# Side-chain edits in a minibinder against nicotinamide-nucleotide adenylyltransferase

## The starting design

The starting design was a 68-residue minibinder with two helices, modelled against nicotinamide-nucleotide adenylyltransferase from Halobacterium salinarum. All structures and binding effects described here were computed, and none was measured.

Target sequence: MTRGFYIGRFQPFHTGHRRVIEQIATEVDELVVGIGSAGDSHSARNPFTAGERIMMITKALVEFNLVTYAVPIEDLERNAVWVSHVRSMCPKFEVAYSNNPLVIRLFNEAAVEVRQPPMYDRDVLEGAEIRRRMADGDDWESLVPDAVADVVAEIDGVERIQHVADTDANGHDSGLR

Starting binder sequence: NNSFSFEDEREEYIEAMRKMYELDKKLDELLKRREENGGKFTPEDEEEYARIMREMFKLFNSGEYLDQ

At the binder's N-terminal end, Phe4 and Phe6 lay against target Ala44, while Glu9, Arg10 and Glu12 formed salt bridges with target Arg9, Arg45, Glu129 and Arg131. Both helices covered target Pro101 and Leu102, and binder Asp24 and Asp28 paired with target Arg105. Binder Phe57 and Phe60 packed against target Trp82, and the C-terminal loop reached target Gly8, Arg9 and Asn100.

Each design was compared with the parent sequence, meaning the best design up to that point. All edits were in the binder.

## The C-terminal loop and the end of helix 2

Leu66Phe left predicted binding about the same. The leucine had packed against target Gly8, Arg9 and Gly36, whereas the phenylalanine lay on target Asn99, Asn100 and Pro101. Binder Tyr65 picked up target Ile7 and Gly8, and binder Gly63 lost its backbone hydrogen bond to target Arg9. The loop appeared to exchange one set of contacts for a comparable one.

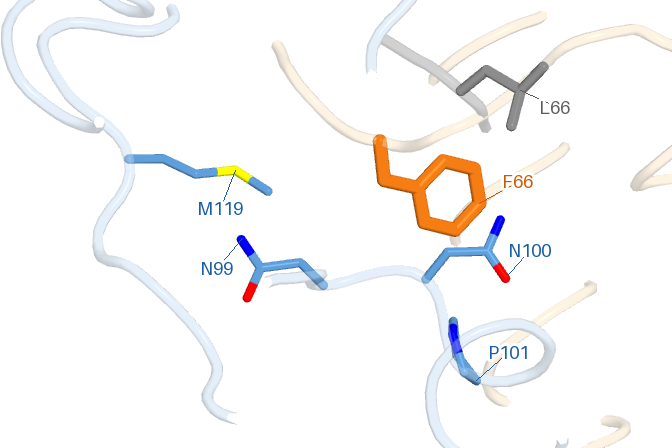
Leu66Phe near target Asn99, Asn100 and Pro101, with the old binder laid onto the new pose, the old side chain in gray, the new one in orange and target residues in blue. Only one of the repeated predictions is pictured each time, with dashes for its possible hydrogen bonds; the text follows the consensus of the predictions, so the two can differ.

Arg54Lys + Glu64Gly + Tyr65Pro + Leu66Tyr was about as likely to bind as the parent sequence, by the model. Position 54 only grazed target Asn79 with either side chain. In the loop, Gly64 gave up the salt bridge to target Arg45, Pro65 replaced packing on target Asn100 with a backbone hydrogen bond, and Tyr66 kept the leucine's contacts while adding target Ile7. These changes may have offset one another, or each may have mattered little.

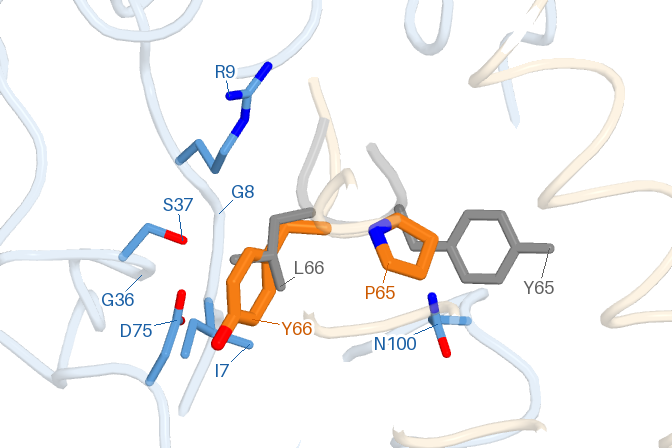
Leu66Tyr and Tyr65Pro with target Ile7, Gly8, Arg9, Gly36 and Asn100.

Phe60Trp weakened predicted binding. The phenylalanine in helix 2 had packed against target Trp82, Leu102 and Val103. The tryptophan kept Trp82 and Leu102 but lost Val103, and the distant salt bridge from binder Arg10 to target Glu129 also disappeared. The larger ring probably fitted this hydrophobic patch less well.

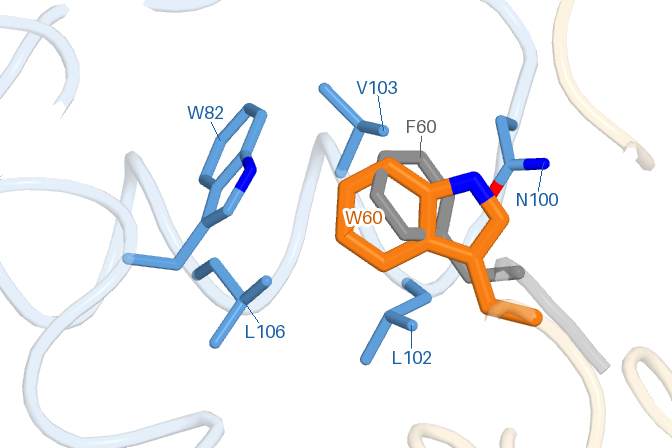
Phe60Trp with target Trp82, Leu102 and Val103.

## The N-terminal region and the surrounding charges

With Phe6Trp + Asn61Tyr, predicted binding was essentially unchanged. Like the phenylalanine at the start of helix 1, Trp6 packed against target Ala44, Arg131, Arg132 and Ala135, but it touched Ile161 in place of Ala165. In helix 2, Tyr61 traded a hydrogen bond to the backbone of target Leu76 for packing on target Asp75. Binder Glu9 and Arg10 lost their respective salt bridges to target Arg9 and Glu129, without an evident net cost.

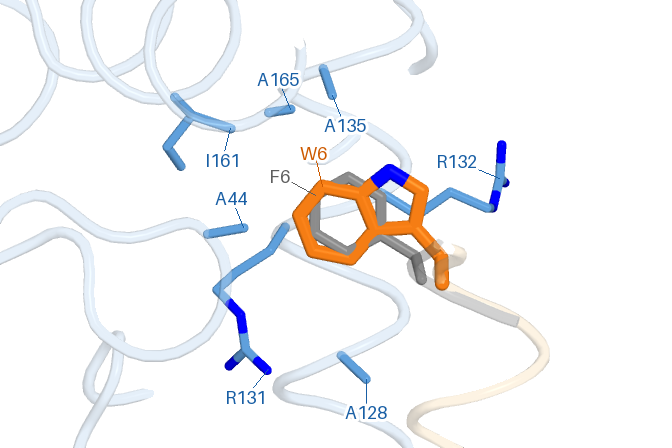
Phe6Trp among target Ala44, Arg131, Arg132, Ala135, Ile161 and Ala165.

Phe6Tyr + Asp67Ile also made little difference to predicted binding. Tyr6 kept most of the ring's packing, lost target Ala165 and added a hydrogen bond to the backbone of target Ala44. Ile67 could not maintain the loop's salt bridge to target Arg9. The site around binder position 6 seemed to accept different aromatic rings, which can lie against both alanine methyl groups and the aliphatic stems of arginines.

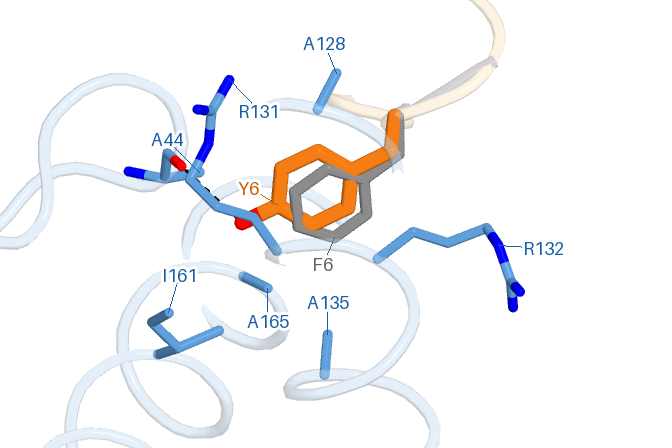
Phe6Tyr with target Ala44, Arg131, Arg132 and Ala135.

Glu12Arg + Tyr49Arg was less likely to bind, by the model. In helix 1, the salt bridge from Glu12 to target Arg45 gave way to two positive charges close together. In helix 2, Tyr49 had hydrogen-bonded to target Glu109, which Arg49 hardly reached despite its complementary charge. Binder Ser62 gained a backbone hydrogen bond to target Arg45. Repulsion at position 12 was a plausible cause of the decline, although the edits were not tested separately.

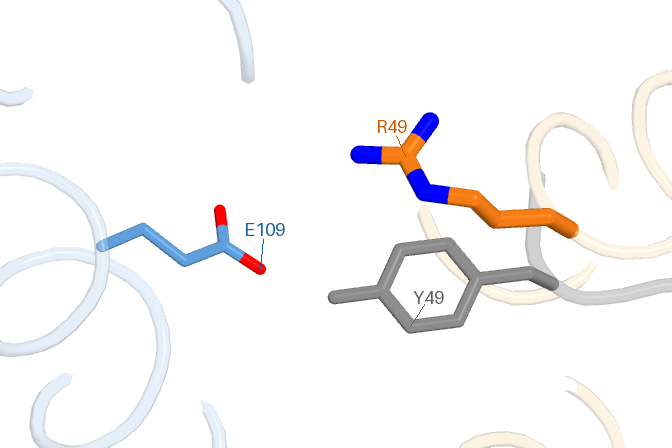
Tyr49Arg beside target Glu109.

For Asn1Met + Glu12Asp, the model predicted binding similar to that of the parent sequence. Neither residue at the N-terminus made a lasting target contact. Asp12 retained the salt bridge to target Arg45, suggesting that a negative charge there mattered more than side-chain length.

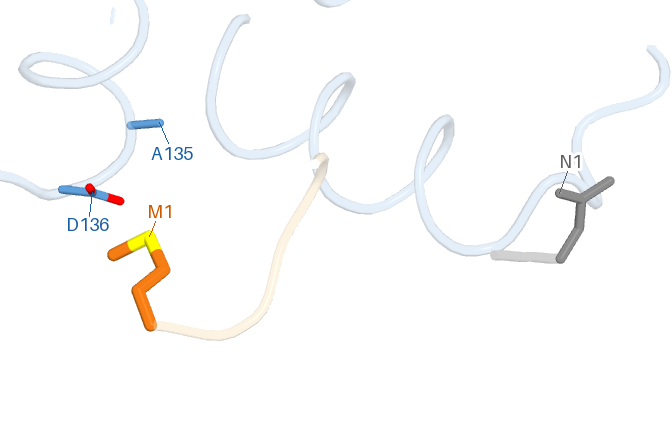
Asn1Met near target Ala135 and Asp136, with the old binder laid onto the new pose.

Phe4Tyr strengthened predicted binding, and this design became the parent sequence. In the N-terminal loop, the phenylalanine had packed against target Ala44 and Arg45. The tyrosine kept Ala44, reached target Ala165 and Asp168, and formed a backbone-to-backbone hydrogen bond with Ala165. The added hydroxyl may have favored a ring position that brought the loop against this further stretch of the target.

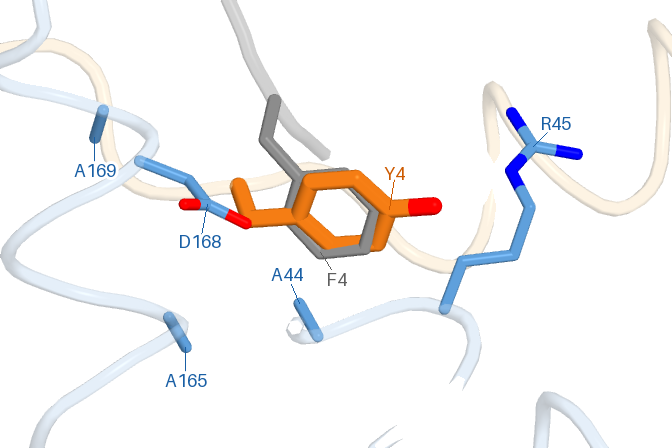
Phe4Tyr with target Ala44, Arg45, Ala165 and Asp168.

Predicted binding was far weaker with Glu9Gln + Met53Phe. Glu9 in helix 1 had formed salt bridges to target Arg9 and Arg131, whereas neutral Gln9 retained only a hydrogen bond to Arg131 and packing on target Arg45. In helix 2, Phe53 packed against target Leu102, Arg105 and Glu109, which the methionine had touched only lightly in the parent sequence. Binder Tyr4 also lost its backbone bond to target Ala165. Removing an acid from between arginines was a likely cost, but the bulkier residue at position 53 could have contributed.

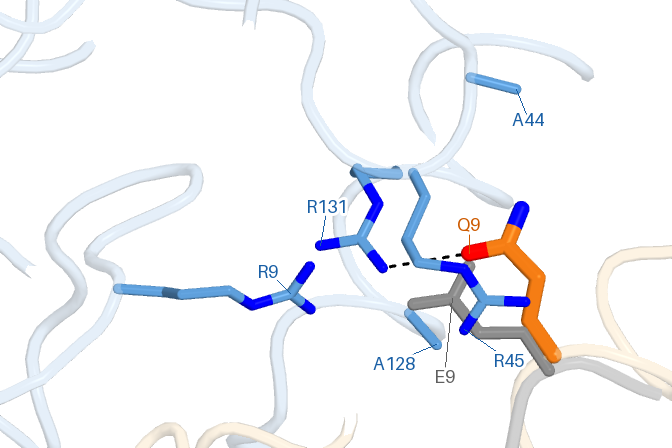
Glu9Gln with target Arg9, Arg45 and Arg131.

## The two helices and their flanking contacts

Leu27Ala + Phe57Arg was more likely to bind, by the model, and both edits were carried forward. Ala27 in helix 1 gave up most of the leucine's contact with target Arg105. Arg57 in helix 2 kept packing on target Glu77, Asn79, Trp82 and Leu102, lost Leu76, Arg78 and Leu106, and added a hydrogen bond to Asn79. Binder Met53 and Tyr65 gained hydrogen bonds to target Asn79 and Ser37, respectively, while binder Phe60 moved from target Trp82 to Asn100. Arginine may have suited this partly polar site by combining a long stem with a hydrogen-bonding tip, though its contribution was not isolated.

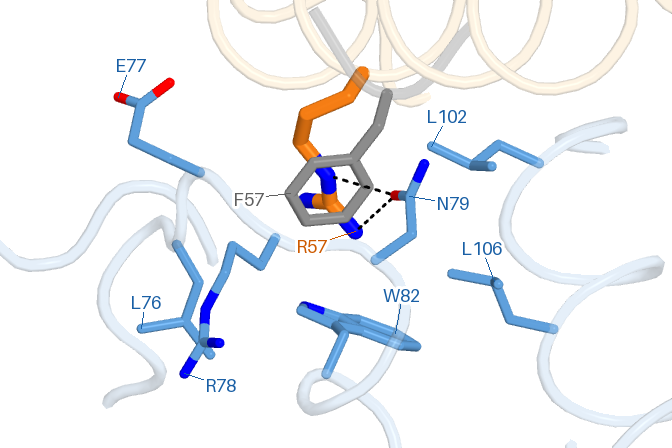
Phe57Arg with target Glu77, Asn79, Trp82 and Leu102.

Phe6Asp + Met56Val made the design far less likely to bind, by the model. No reliable pose emerged, so the new contacts could not be assigned. In the parent sequence, Phe6 had packed among the target's alanines and arginines, and Met56 in helix 2 had covered target Pro101 and Leu102. A small acid could not supply the ring's nonpolar surface, and valine is shorter than methionine and less favorable in a helix. Either edit could have been responsible.

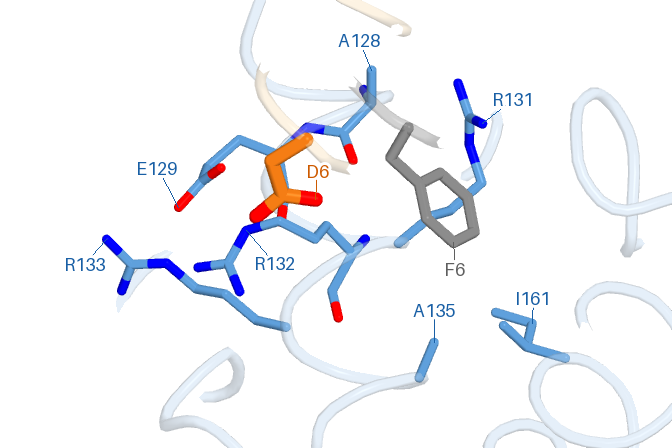
Phe6Asp near target Arg131, Arg132 and Ala135, with the variant laid onto the earlier design's pose.

Met17Arg + Asp28Ala + Phe60Val + Gln68Trp gave stronger predicted binding and became the parent sequence. In helix 1, Arg17 formed a salt bridge with target Asp121 where the methionine had made no stable contact, while Ala28 gave up the salt bridge to target Arg105. Val60 only brushed the patch that the phenylalanine had covered.

The terminal Gln68 had rested on target Asp123. Trp68 instead packed against target Ile7, Arg9, Gly36, Trp82 and Val103, with hydrogen bonds to Ser37, Asp75 and the backbone of Arg9. The pose shifted: binder Tyr4 and Tyr13 gained hydrogen bonds to target Arg45 and Asp121, respectively, and binder Phe6 left target Ala44 and Ala165. The gain could not be assigned to any one edit.

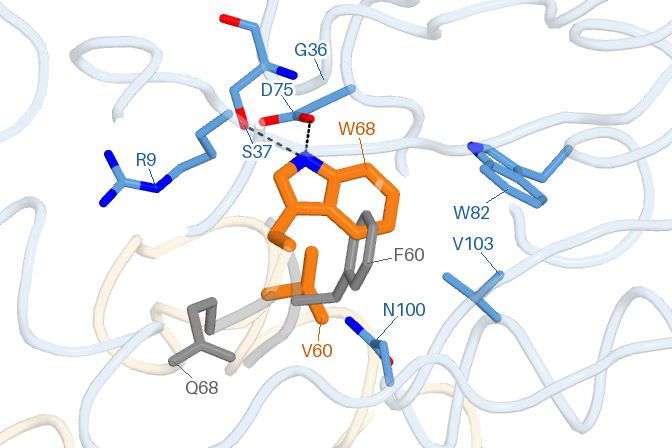
Gln68Trp and Phe60Val with target Arg9, Gly36, Ser37, Asp75, Trp82 and Val103, with the old binder laid onto the new pose.

## The chain ends and the adjoining helical turns

Trp68Ala left predicted binding about level with the parent sequence. The tryptophan's extensive contacts were replaced by a backbone hydrogen bond to target His17, and binder Tyr4 and Tyr21 lost contacts with target Arg45 and Pro101, respectively. The tryptophan was thus not needed to retain the preceding gain, which showed that a well-packed residue in a model can still be dispensable.

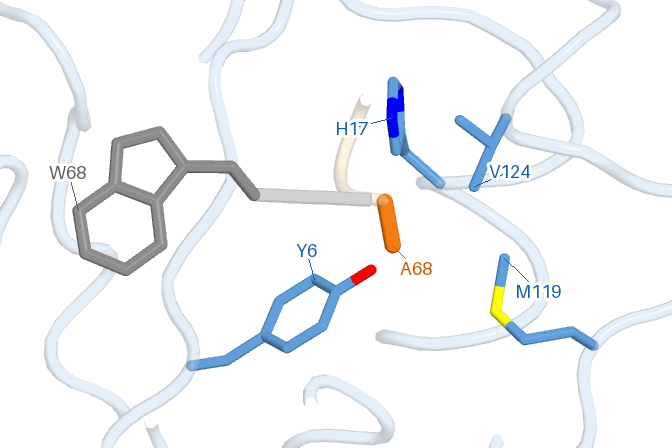
Trp68Ala near target Tyr6, His17, Met119 and Val124, with the old binder laid onto the new pose.

Arg10His produced no clear change in predicted binding. The arginine in helix 1 had packed on target Leu125 and paired with target Glu129, but it also sat near the like charge of target Arg132. The histidine instead packed against and hydrogen-bonded to target Glu126. Binder Tyr13 likewise moved to Glu126, leaving target Asp121 and Val124. The new contacts and reduced repulsion may have balanced the losses.

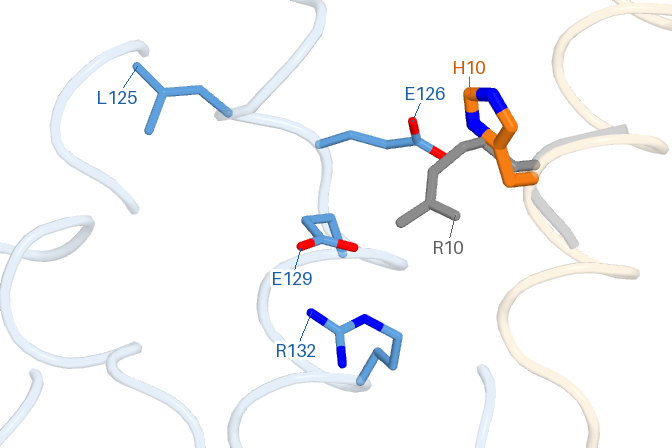
Arg10His with target Leu125, Glu126, Glu129 and Arg132.

By the model, Leu66Gly was neither more nor less likely to bind. In this parent sequence the leucine only skimmed target Arg9, Val124 and Leu125, so its removal sacrificed little packing. Binder Phe6 regained target Ala44 and Ala165, while binder Tyr4 and Trp68 lost hydrogen bonds. As with the aromatic replacements, position 66 appeared permissive.

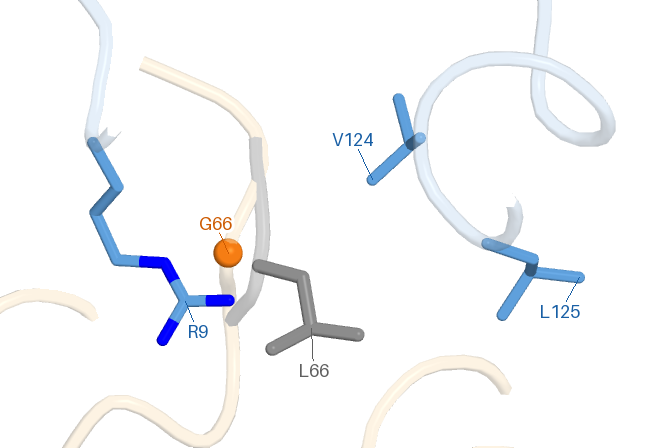
Leu66Gly with target Arg9, Val124 and Leu125.

Ser62Trp led to much weaker predicted binding. The serine at the end of helix 2 had only grazed target Arg45, and the tryptophan found no consistent partner. The pose shifted, with binder Arg10 losing target Leu125 and binder Tyr13 losing target Asp121 and Val124, although Phe6 and Glu9 regained some packing. The bulky ring may have disturbed how the binder sat, but the local contacts did not explain the size of the loss.

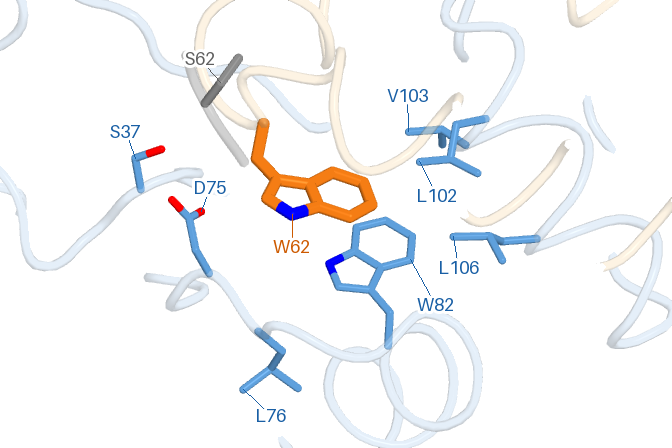
Ser62Trp near target Ser37, Asp75, Leu76 and Trp82, with the old binder laid onto the new pose.

## The resulting complex

The best design carried Phe4Tyr + Met17Arg + Leu27Ala + Asp28Ala + Phe57Arg + Phe60Val + Gln68Trp. Its predicted binding was far stronger than that of the starting design, and its interface was modelled with confidence.

Final binder sequence: NNSYSFEDEREEYIEARRKMYELDKKAAELLKRREENGGKFTPEDEEEYARIMREMRKLVNSGEYLDW

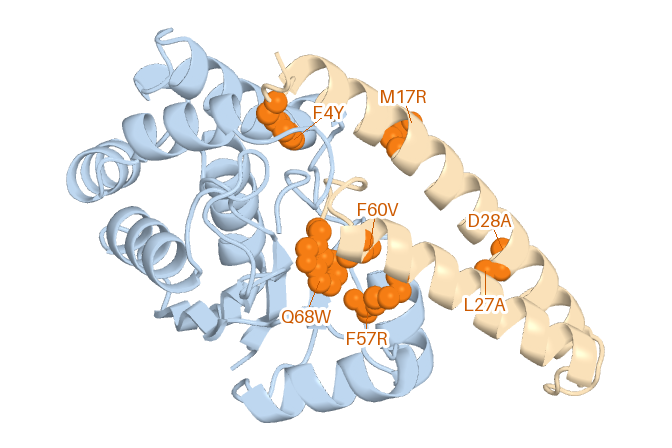
The whole final complex, with the target in pale blue, the binder in pale orange and side chains that differ from the start as orange spheres.

## What the target wants from a binder

The predictions favored tyrosine at binder position 4, against target Ala44, Ala165 and Asp168, the only gain traced to a single edit. They also supported an aromatic ring at position 6, against target Arg131, Arg132 and Ala135, and acids at positions 9 and 12, facing target Arg131 and Arg45. The evidence for these three positions came from paired edits.

Across the helices, the favored design covered target Pro101 and Leu102 with Met20, Tyr21, Met53 and Met56, and paired Asp24 with target Arg105. Arginines at binder position 17, facing target Asp121, and position 57, facing target Asn79 and Trp82, arrived in groups of edits that strengthened predicted binding. Positions 10, 66 and 68 tolerated replacement.

The predictions disfavored tryptophan at binder position 60 and especially at 62. They also argued against the combinations that neutralized Glu9 while enlarging Met53, put arginines at positions 12 and 49, or shortened both Phe6 and Met56.